The surface this binder covers is a largely nonpolar stretch of strands and loops, edged with serines and threonines and adjoining a phenylalanine-rich segment near the N-terminus. It belongs to a CCL2-like lectin domain-containing protein from Sphaerobolus stellatus. Every complex here is a model, so structures and binding outcomes are predictions, not measurements.

Target: MQFLYIFTAFLLAPQVSFSLVTSPADGHYAILNAIISPQGSPVAITFNGNGNAAIVTPFIPGALNQTWTLTSASATTQTVHSTLNGLEVQPATGGDFIIVATPAGNAWTITTGTYTLIQNTRNTTSVGVAASTSGETVTIISGSGTSRERWVLLPV

Starting design, a 93-residue minibinder: MEIRFYGFPDDLDDEDKKSKGSPEQRMREEFDAEDQIERLQKSVLKMVLKSKGVSPDEIKKIIKEFEEEWKKDFEKFEKELRRRRRRRRRRRR

Co-folded model of the target and the binder:
């Protein structure tokens, strides 16, 4: 067995800290919804085309369209870009969903502990989904910490 | 390392009950979230290991180790919550 597999397993285990709520480290992540789909598969935020709404689809280890780069924009905020193409995660204009489009410096307040919240800096709303079902649009919802807006960041 | 949890203020707040259930209900909700995340992380760990060609027997060992570490961390979490609840009860009286 290669040490890389063991190292990956240890990273997952230590990140299950019940005690610390912090900004995540900058890096590359899959972003998985805390609700396991009715089909029993985790779903991940998925690039769905330039200028389109992001969706969730079944997690596929190593999928580049499910890999996102988090980069510090301030002490407490980070931008989120598709690692594949550099397009940026942004709130949609005129709708309650996120799009992936030309970078504009849109920063999010991202906090990680037992689970991760991805929150709009302008108000108390957060990134979520109406259902953890493949093809569902990634939306902006109330920010109350419900399971629909809980995520897990998986370093890749 | 300071033990802090989502949805809790600096302590198990007993002063603001307008929109929340009892401290016991808030505690149960946090445990439910912990269980949800454990199941998700185990599922993901299995998928990642399979994708890297790790044998089923080795995956089973790794998952068992993960479950043991999760249980250990959960016990620390439970002890801290009991400690905070005892402090809050004494202050209220």
């Amino acid at each position: 067995m290669q040490f890389l597999y063991i190292f990956t397993a240890f990273l997952l285990a230590p990140q299950v800290s019940f005690s610390l709520v912090t900004s995540p480290a900058d890096g590359h992540y899959a972003i998985l919804n805390a609700i396991i789909s009715p089909q029993g598969s985790p779903v991940a935020i998925t690039f769905n085309g330039n200028g389109n709404a992001a969706i969730v689809t079944p997690f596929i280890p190593g999928a580049l369209n499910q890999t996102w780069t988090l980069t510090s924009a301030s002490a407490t905020t980070q931008t989120v870009h598709s690692t594949l193409n550099g397009l940026e995660v942004q709130p949609a204009t005129g709708g309650d969903f996120i799009i992936v489009a030309t970078p504009a410096g849109n920063a999010w307040t991202i906090t990680t502990g037992t689970y991760t919240l991805i929150q709009n800096t302008r108000n108390t709303t957060s990134v979520g989904v109406a259902a953890s079902t493949s093809g569902e649009t990634v939306t902006i919802i109330s920010g109350s910490g419900t399971s629909r807006e809980r995520w897990v960041l998986l370093p890749v | 390392m300071e033990i802090r949890f989502y949805g809790f203020p600096d302590d198990l707040d007993d002063e603001d009950k307008k929109s929340k259930g009892s401290p016991e209900q808030r505690m149960r909700e946090e445990f439910d979230a912990e269980d949800q995340i454990e199941r998700l992380q185990k599922s993901v760990l299995k998928m990642v290991l399979k994708s890297k060609g790790v044998s089923p027997d080795e995956i089973k060992k790794i998952i068992k180790e993960f479950e043991e570490e999760w249980k250990k961390d959960f016990e620390k979490f439970e002890k801290e919550l009991r400690r905070r609840r005892r402090r809050r009860r004494r202050r209220r009286r």

All replacements are in the binder. Each variant is made from the running best, initially the starting design, and compared with it.

Problem: Can Leu40Met with Phe77Trp be regarded as beneficial for predicted engagement of the target?

Solution: No, the pair is predicted to be detrimental, and the variant has no reliable pose. Binder Leu40, in helix 2, rests against target Leu32, Pro42 and Val152, while Phe77, in helix 3, meets target Phe18. A more flexible methionine or a bulkier tryptophan may fit these nonpolar spots less well.

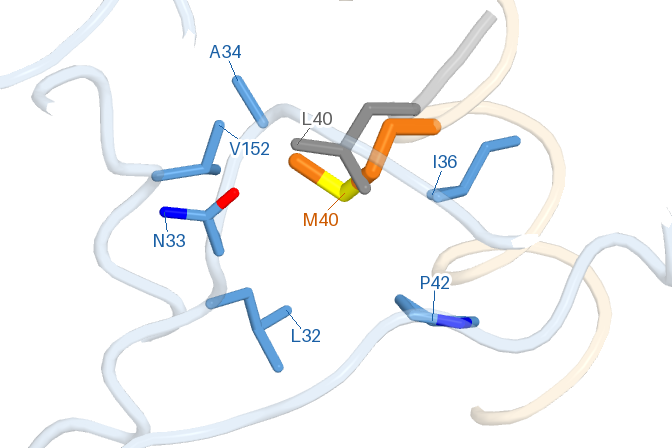
Leu40Met is shown near target Leu32, Pro42 and Val152, with the old side chain gray, the new one orange and target residues blue. Each close-up shows one of several predicted models, with close polar atoms joined by dashes; some don't hold up in repeat predictions, and the text doesn't count them.

Problem: Judge the variant with Arg4Lys, Glu30Asp and Ala33Leu: does predicted binding drop?

Solution: Yes, it drops, and the model cannot place the binder with confidence. Loop residue Arg4 bonds to target Ser19 backbone to backbone, which lysine could also do. In helix 2, Glu30 grazes target Thr114 and Ala33 lies against target Tyr115. Shorter reach at 30 or crowding at 33 could be responsible.

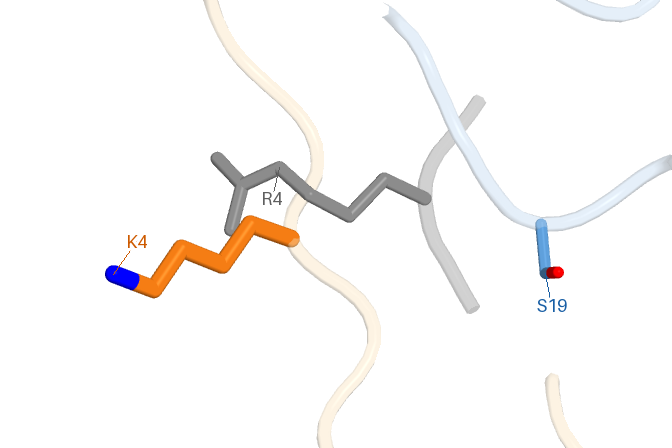
Arg4Lys is shown beside target Ser19, with the variant laid onto the earlier design's pose.

Problem: Say what Glu2Ala, Met47Pro and Ile62Leu do to the modelled interaction.

Solution: They loosen it greatly, leaving no dependable pose. Binder Glu2 only brushes target Leu20 and Ile62 has no steady contact, but Met47 spans target Pro42, Phe59 and Pro61. Proline lacks the backbone NH that a helix needs, so disruption of helix 2 is the likeliest explanation.

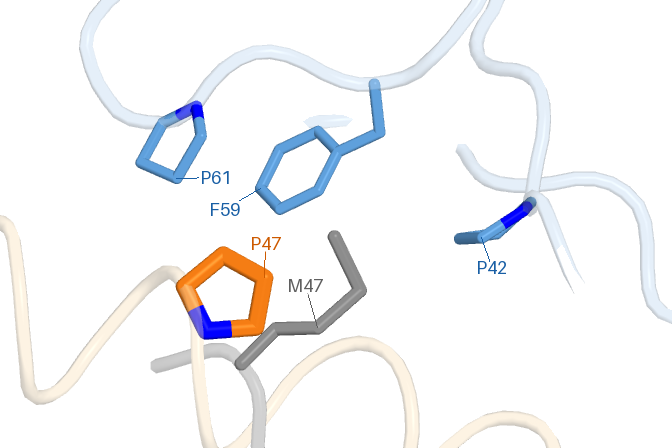
Met47Pro is shown with target Pro42, Phe59 and Pro61.

Problem: Would you expect Arg4Leu and Leu40Ala to loosen this binder's hold?

Solution: Yes, the predicted hold loosens sharply and the pose becomes uncertain. Leucine at 4 could still offer its backbone to target Ser19. Alanine at 40, however, gives up most of the side chain that covers target Leu32, Pro42 and Val152, probably leaving a gap.

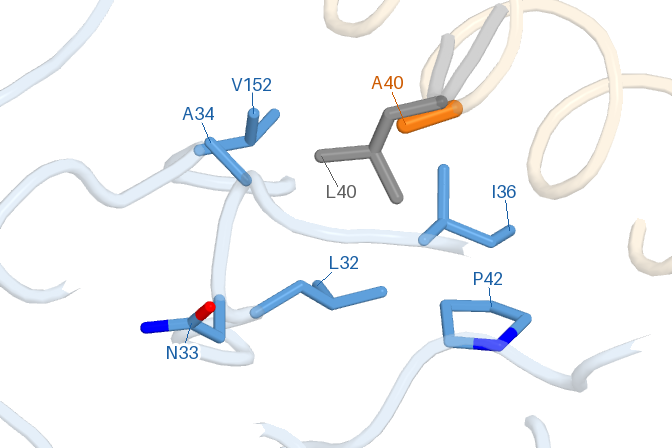
Leu40Ala is shown facing target Leu32, Pro42 and Val152.

Problem: Is this binder improved by Gln36Leu, Leu49Met and Phe77Ile?

Solution: It appears not; predicted binding worsens, and no pose is trustworthy. In helix 2, Gln36 lies on target Ala34, while Leu49 has no steady partner. Leucine at 36 forfeits side-chain hydrogen bonding, and isoleucine at 77 removes the ring facing target Phe18. Both variants altering Phe77 fare worse, which hints that its shape matters, though neither isolates it.

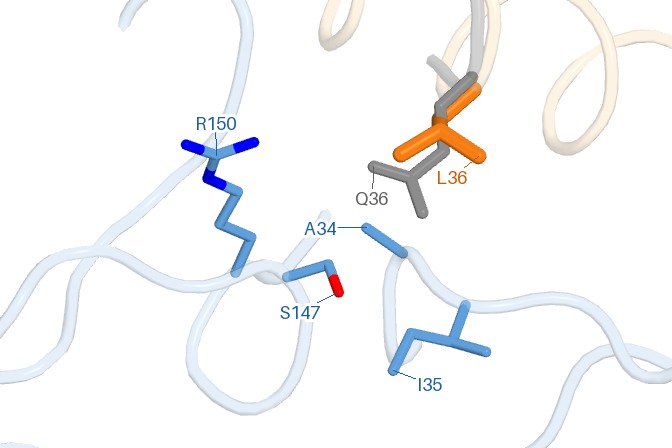
Gln36Leu is shown near target Ala34, Ser147 and Arg150.

Problem: Is predicted binding gained or reduced with Glu34Thr, Met47Leu and Lys60Glu?

Solution: Gained, and this variant becomes the running best. Binder Thr34 keeps the contact with target Phe18 but loses glutamate's hydrogen bond to target Thr114. Leu47 retains only target Pro42, and position 60, in helix 3, still has no steady contact. The pose shifts, bringing binder Val48 onto target Phe7 and binder Phe66 onto target Leu12. Since the replaced residues lose contacts on balance, the benefit may lie in this new nonpolar packing.

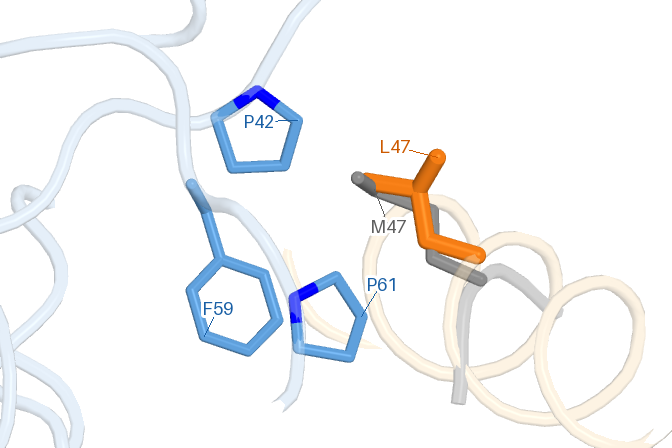
Met47Leu is shown with target Pro42, Phe59 and Pro61.

Problem: Can Tyr6Arg, Ile37Leu and Glu69Asp be regarded as beneficial for modelled engagement?

Solution: No, they are predicted to be detrimental. Binder Tyr6 lies on target Val21 and Tyr115, whereas arginine only skims target Leu117. Ile37 reaches target Ala34, Thr114, Tyr115 and Val152; leucine, branched differently, keeps just Tyr115. Asp69 loses a faint touch on target Leu12. As the pose shifts, binder Ala33 and Gln36 also lose their packing, suggesting that this end of the interface depends on closely matched shapes.

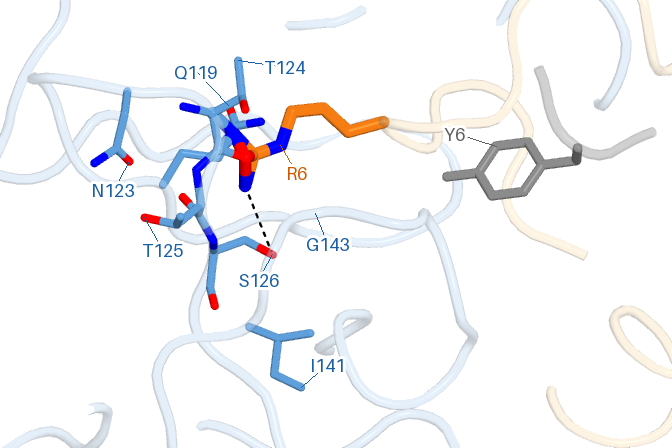
Tyr6Arg is shown near target Gln119, Thr124 and Ile141, with the old binder laid onto the new pose.

Problem: Judge the Glu30Gln, Leu49Gln variant: does predicted binding drop?

Solution: Yes, it drops steeply, with no well-defined pose. Binder Leu49 now sits against target Leu4, a nonpolar partner that probably suits glutamine poorly. Glu30 loses its charge beside target Thr114, although so light a contact hardly explains the size of the fall.

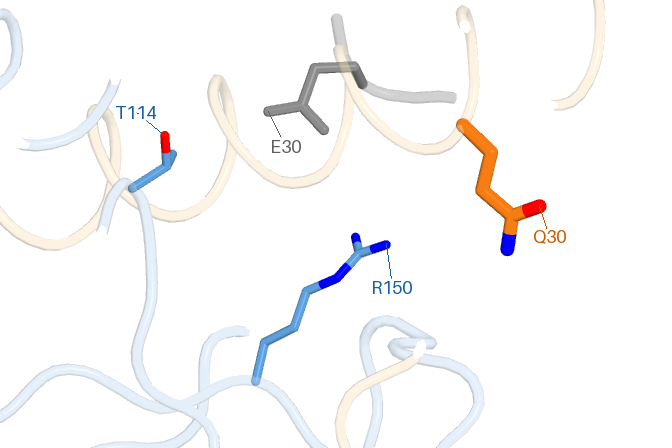
Glu30Gln is shown near target Thr114 and Arg150, with the variant laid onto the earlier design's pose.

Problem: Say what Leu47Met, Asp73Glu and Arg82Glu do to the modelled interaction.

Solution: Nothing notable; it holds, and the running best stays. Binder Met47 regains target Phe59 and Pro61, Glu73 settles on target Phe18 where aspartate only brushed it, and position 82 remains without a steady partner. Binder Tyr6 and Leu40 also add contacts, including a hydrogen bond from Tyr6 to target Thr111. More contacts need not mean better predicted binding, and 47 seems to accept either leucine or methionine.

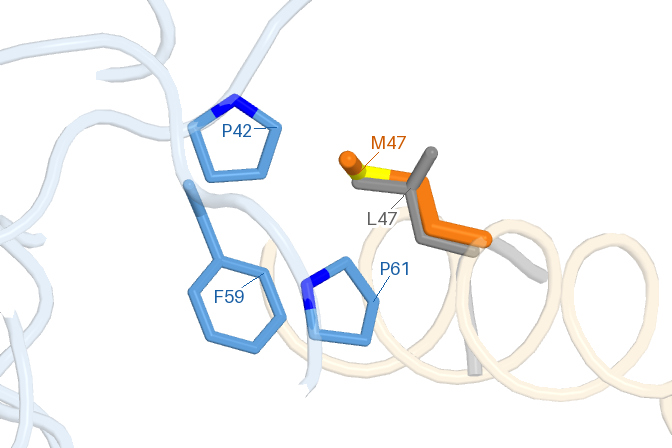
Leu47Met is shown with target Pro42, Phe59 and Pro61.

Problem: Would you expect Arg39Gln and Leu40Phe to loosen this binder's hold?

Solution: Yes, the predicted hold loosens greatly, and no convincing pose emerges. Binder Arg39 scarcely reaches target Ile36, whereas Leu40 sits on target Pro42 and Val152. A rigid aromatic ring may not fit where leucine does.

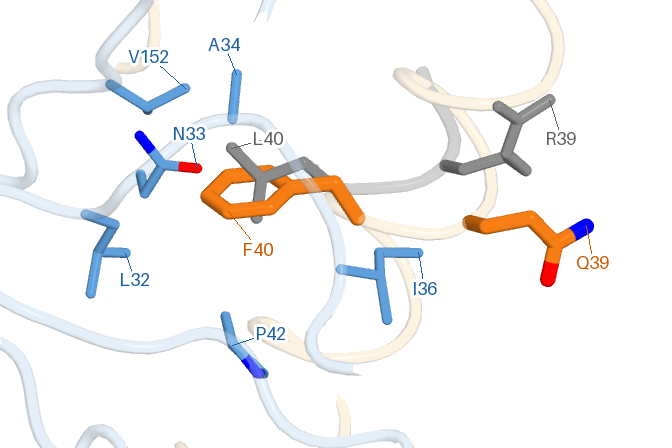
Leu40Phe and Arg39Gln are shown near target Ile36, Pro42 and Val152.

Problem: Is this binder improved by Val48Ile, Ser51Lys and Trp70Phe?

Solution: It appears not; predicted binding barely changes, and the running best stands. Binder Ile48 keeps target Pro61 but loses target Phe3 and Phe7. Lys51 adds a hydrogen bond to that proline's backbone, and Phe70 keeps target Phe18 while adding target Val16. Elsewhere, binder Glu30 bonds to target Thr114 and binder Asp73 meets target Phe18. Gains and losses may cancel.

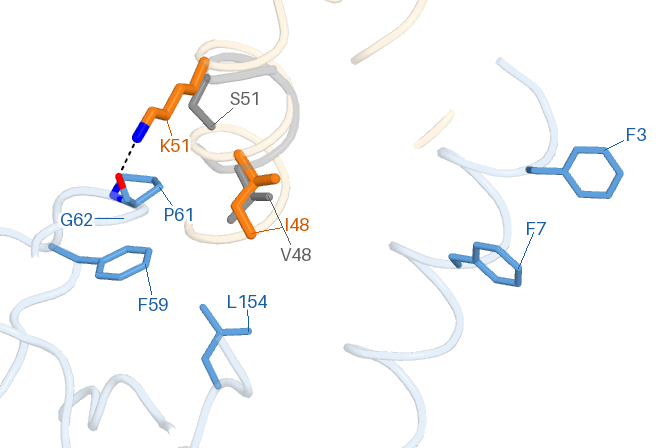
Val48Ile and Ser51Lys are shown near target Phe3, Phe7 and Pro61.

Problem: Is predicted binding gained or reduced with Glu2Tyr, Val44Phe and Lys52Val?

Solution: Much reduced, and the binder's placement is unresolved. Val44, in helix 2, is surrounded by target Phe7, Leu32, Pro42 and Leu154, so phenylalanine probably overfills the space. Valine at 52 also shortens a side chain lying on target Phe3, while Glu2 has only a marginal contact with target Ser19 to lose.

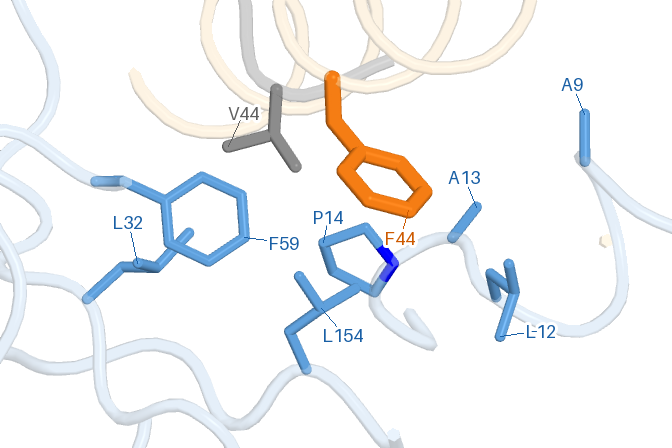
Val44Phe is shown near target Leu32, Phe59 and Leu154.

Problem: Can Leu40Phe, Ser43Ala and Lys52Arg be regarded as beneficial for predicted engagement?

Solution: No, they are predicted to be strongly detrimental, without a reliable pose. The replacements at binder Ser43, against target Pro42, and Lys52, against target Phe3, are fairly conservative. Leu40Phe has now accompanied a large loss with different companions, strengthening the inference that a ring fits badly there.

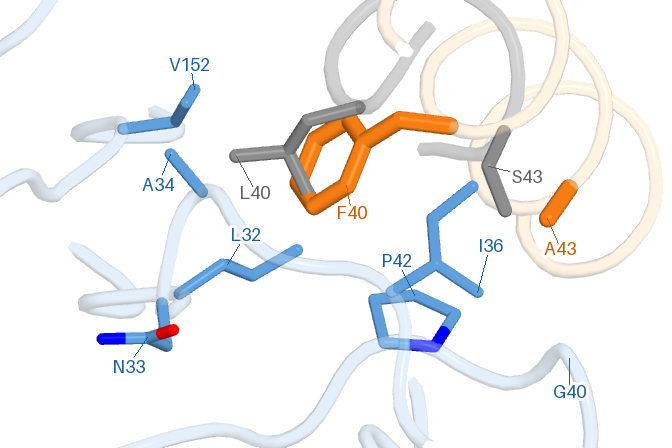
Leu40Phe and Ser43Ala are shown near target Gly40, Pro42 and Val152.

Problem: Judge the variant with Pro9Ala, Val44Ala and Glu80Asp: does predicted binding drop?

Solution: No, it climbs markedly, making this the running best. Binder positions 9 and 80 have no steady contact before or after. Ala44 trades valine's partners for target Phe59. Binder Leu40 gains target Leu32 and Asn33, and Glu30 bonds to target Thr114, though Val48 leaves target Phe7. A small, helix-friendly alanine may let helix 2 seat better, consistent with the loss that accompanied phenylalanine here, but the other replacements may contribute.

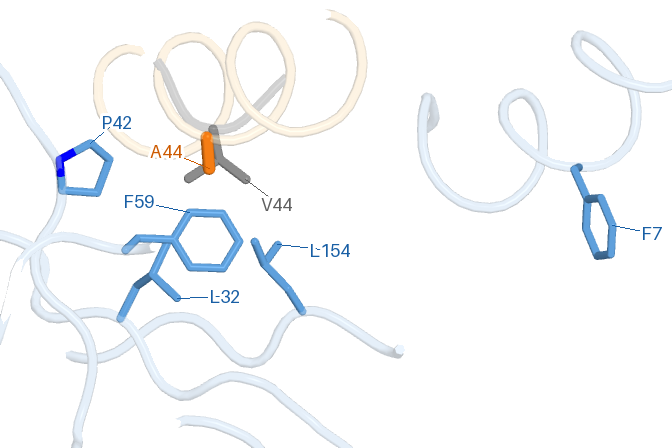
Val44Ala is shown with target Leu32, Pro42, Phe59 and Leu154.

Problem: Say what Leu45Asn and Ile62Leu do to the modelled interaction.

Solution: They loosen it greatly, and the binder adopts a different pose. Leu45 grazes target Leu11; asparagine instead grazes target Leu154 and Pro155. In helix 3, Ile62 rests on target Leu12, a contact that leucine loses. Asparagine is polar and a poor helix former, so it may unsettle helix 2, though Ile62Leu also featured in an earlier large loss.

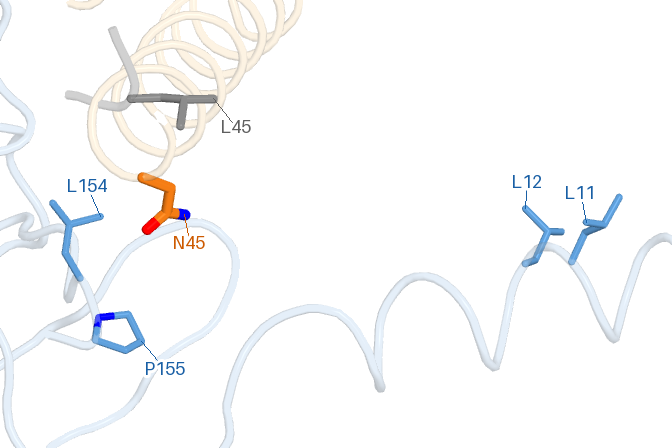
Leu45Asn is shown near target Leu11, Leu12, Leu154 and Pro155.

Problem: Would you expect Phe8Lys and Arg39Glu to loosen this binder's hold?

Solution: No, the predicted hold tightens, and the variant becomes the running best. Loop position 8 has no steady target contact either way, and 39 still only brushes target Ile36, so their own contacts do not explain the gain. The pose shifts: binder Leu40 leaves target Leu32, while binder Arg26 lies along target Val21 and Tyr115 and bonds to target Thr111. The benefit may be indirect.

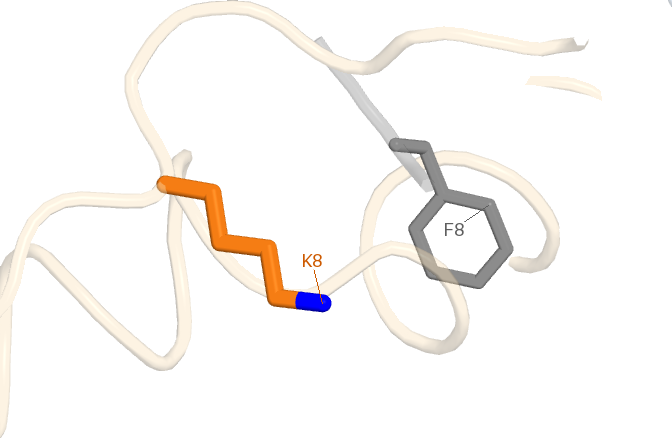
Phe8Lys is shown with the old binder laid onto the new pose and no target residue close enough to draw.

That variant is the best overall, with a confidently modelled interface and far better predicted binding than the start. It carries Phe8Lys, Pro9Ala, Glu34Thr, Arg39Glu, Val44Ala, Met47Leu, Lys60Glu and Glu80Asp.

Final design: MEIRFYGKADDLDDEDKKSKGSPEQRMREEFDATDQIEELQKSALKLVLKSKGVSPDEIEKIIKEFEEEWKKDFEKFEKDLRRRRRRRRRRRR

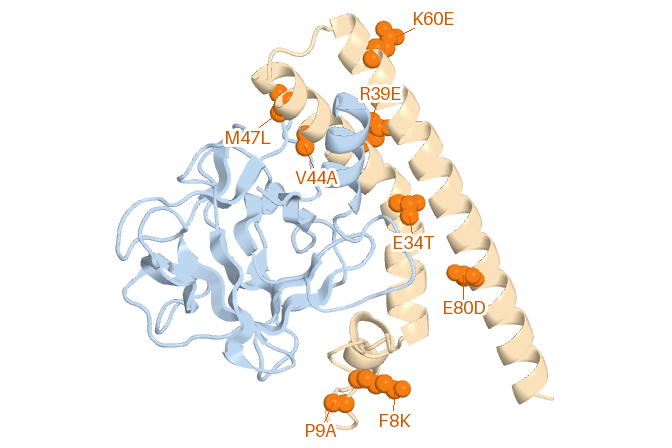
The whole final complex is shown with the target pale blue, the binder pale orange and side chains that differ from the start as orange spheres.

What does this target want? Every replacement came with others, so these preferences are inferences. The predictions favor a closely fitted aliphatic face on binder helix 2: Ile37 against target Tyr115 and Val152, Leu40 against target Pro42 and Val152, a small alanine at 44 against target Phe59, and leucine or methionine at 47 by target Pro42 and Pro61. At one end, they favor long polar side chains, with binder Arg26 and Glu30 hydrogen bonding to target Thr111 and Thr114. On helix 3, they favor nonpolar Ile62 and Phe66 against target Phe7, and aromatic residues at 70 and 77 against target Phe18. They disfavor rings at binder positions 40 and 44, shrinking or lengthening Leu40, proline within helix 2, and polar substitutes for Leu45 or Leu49.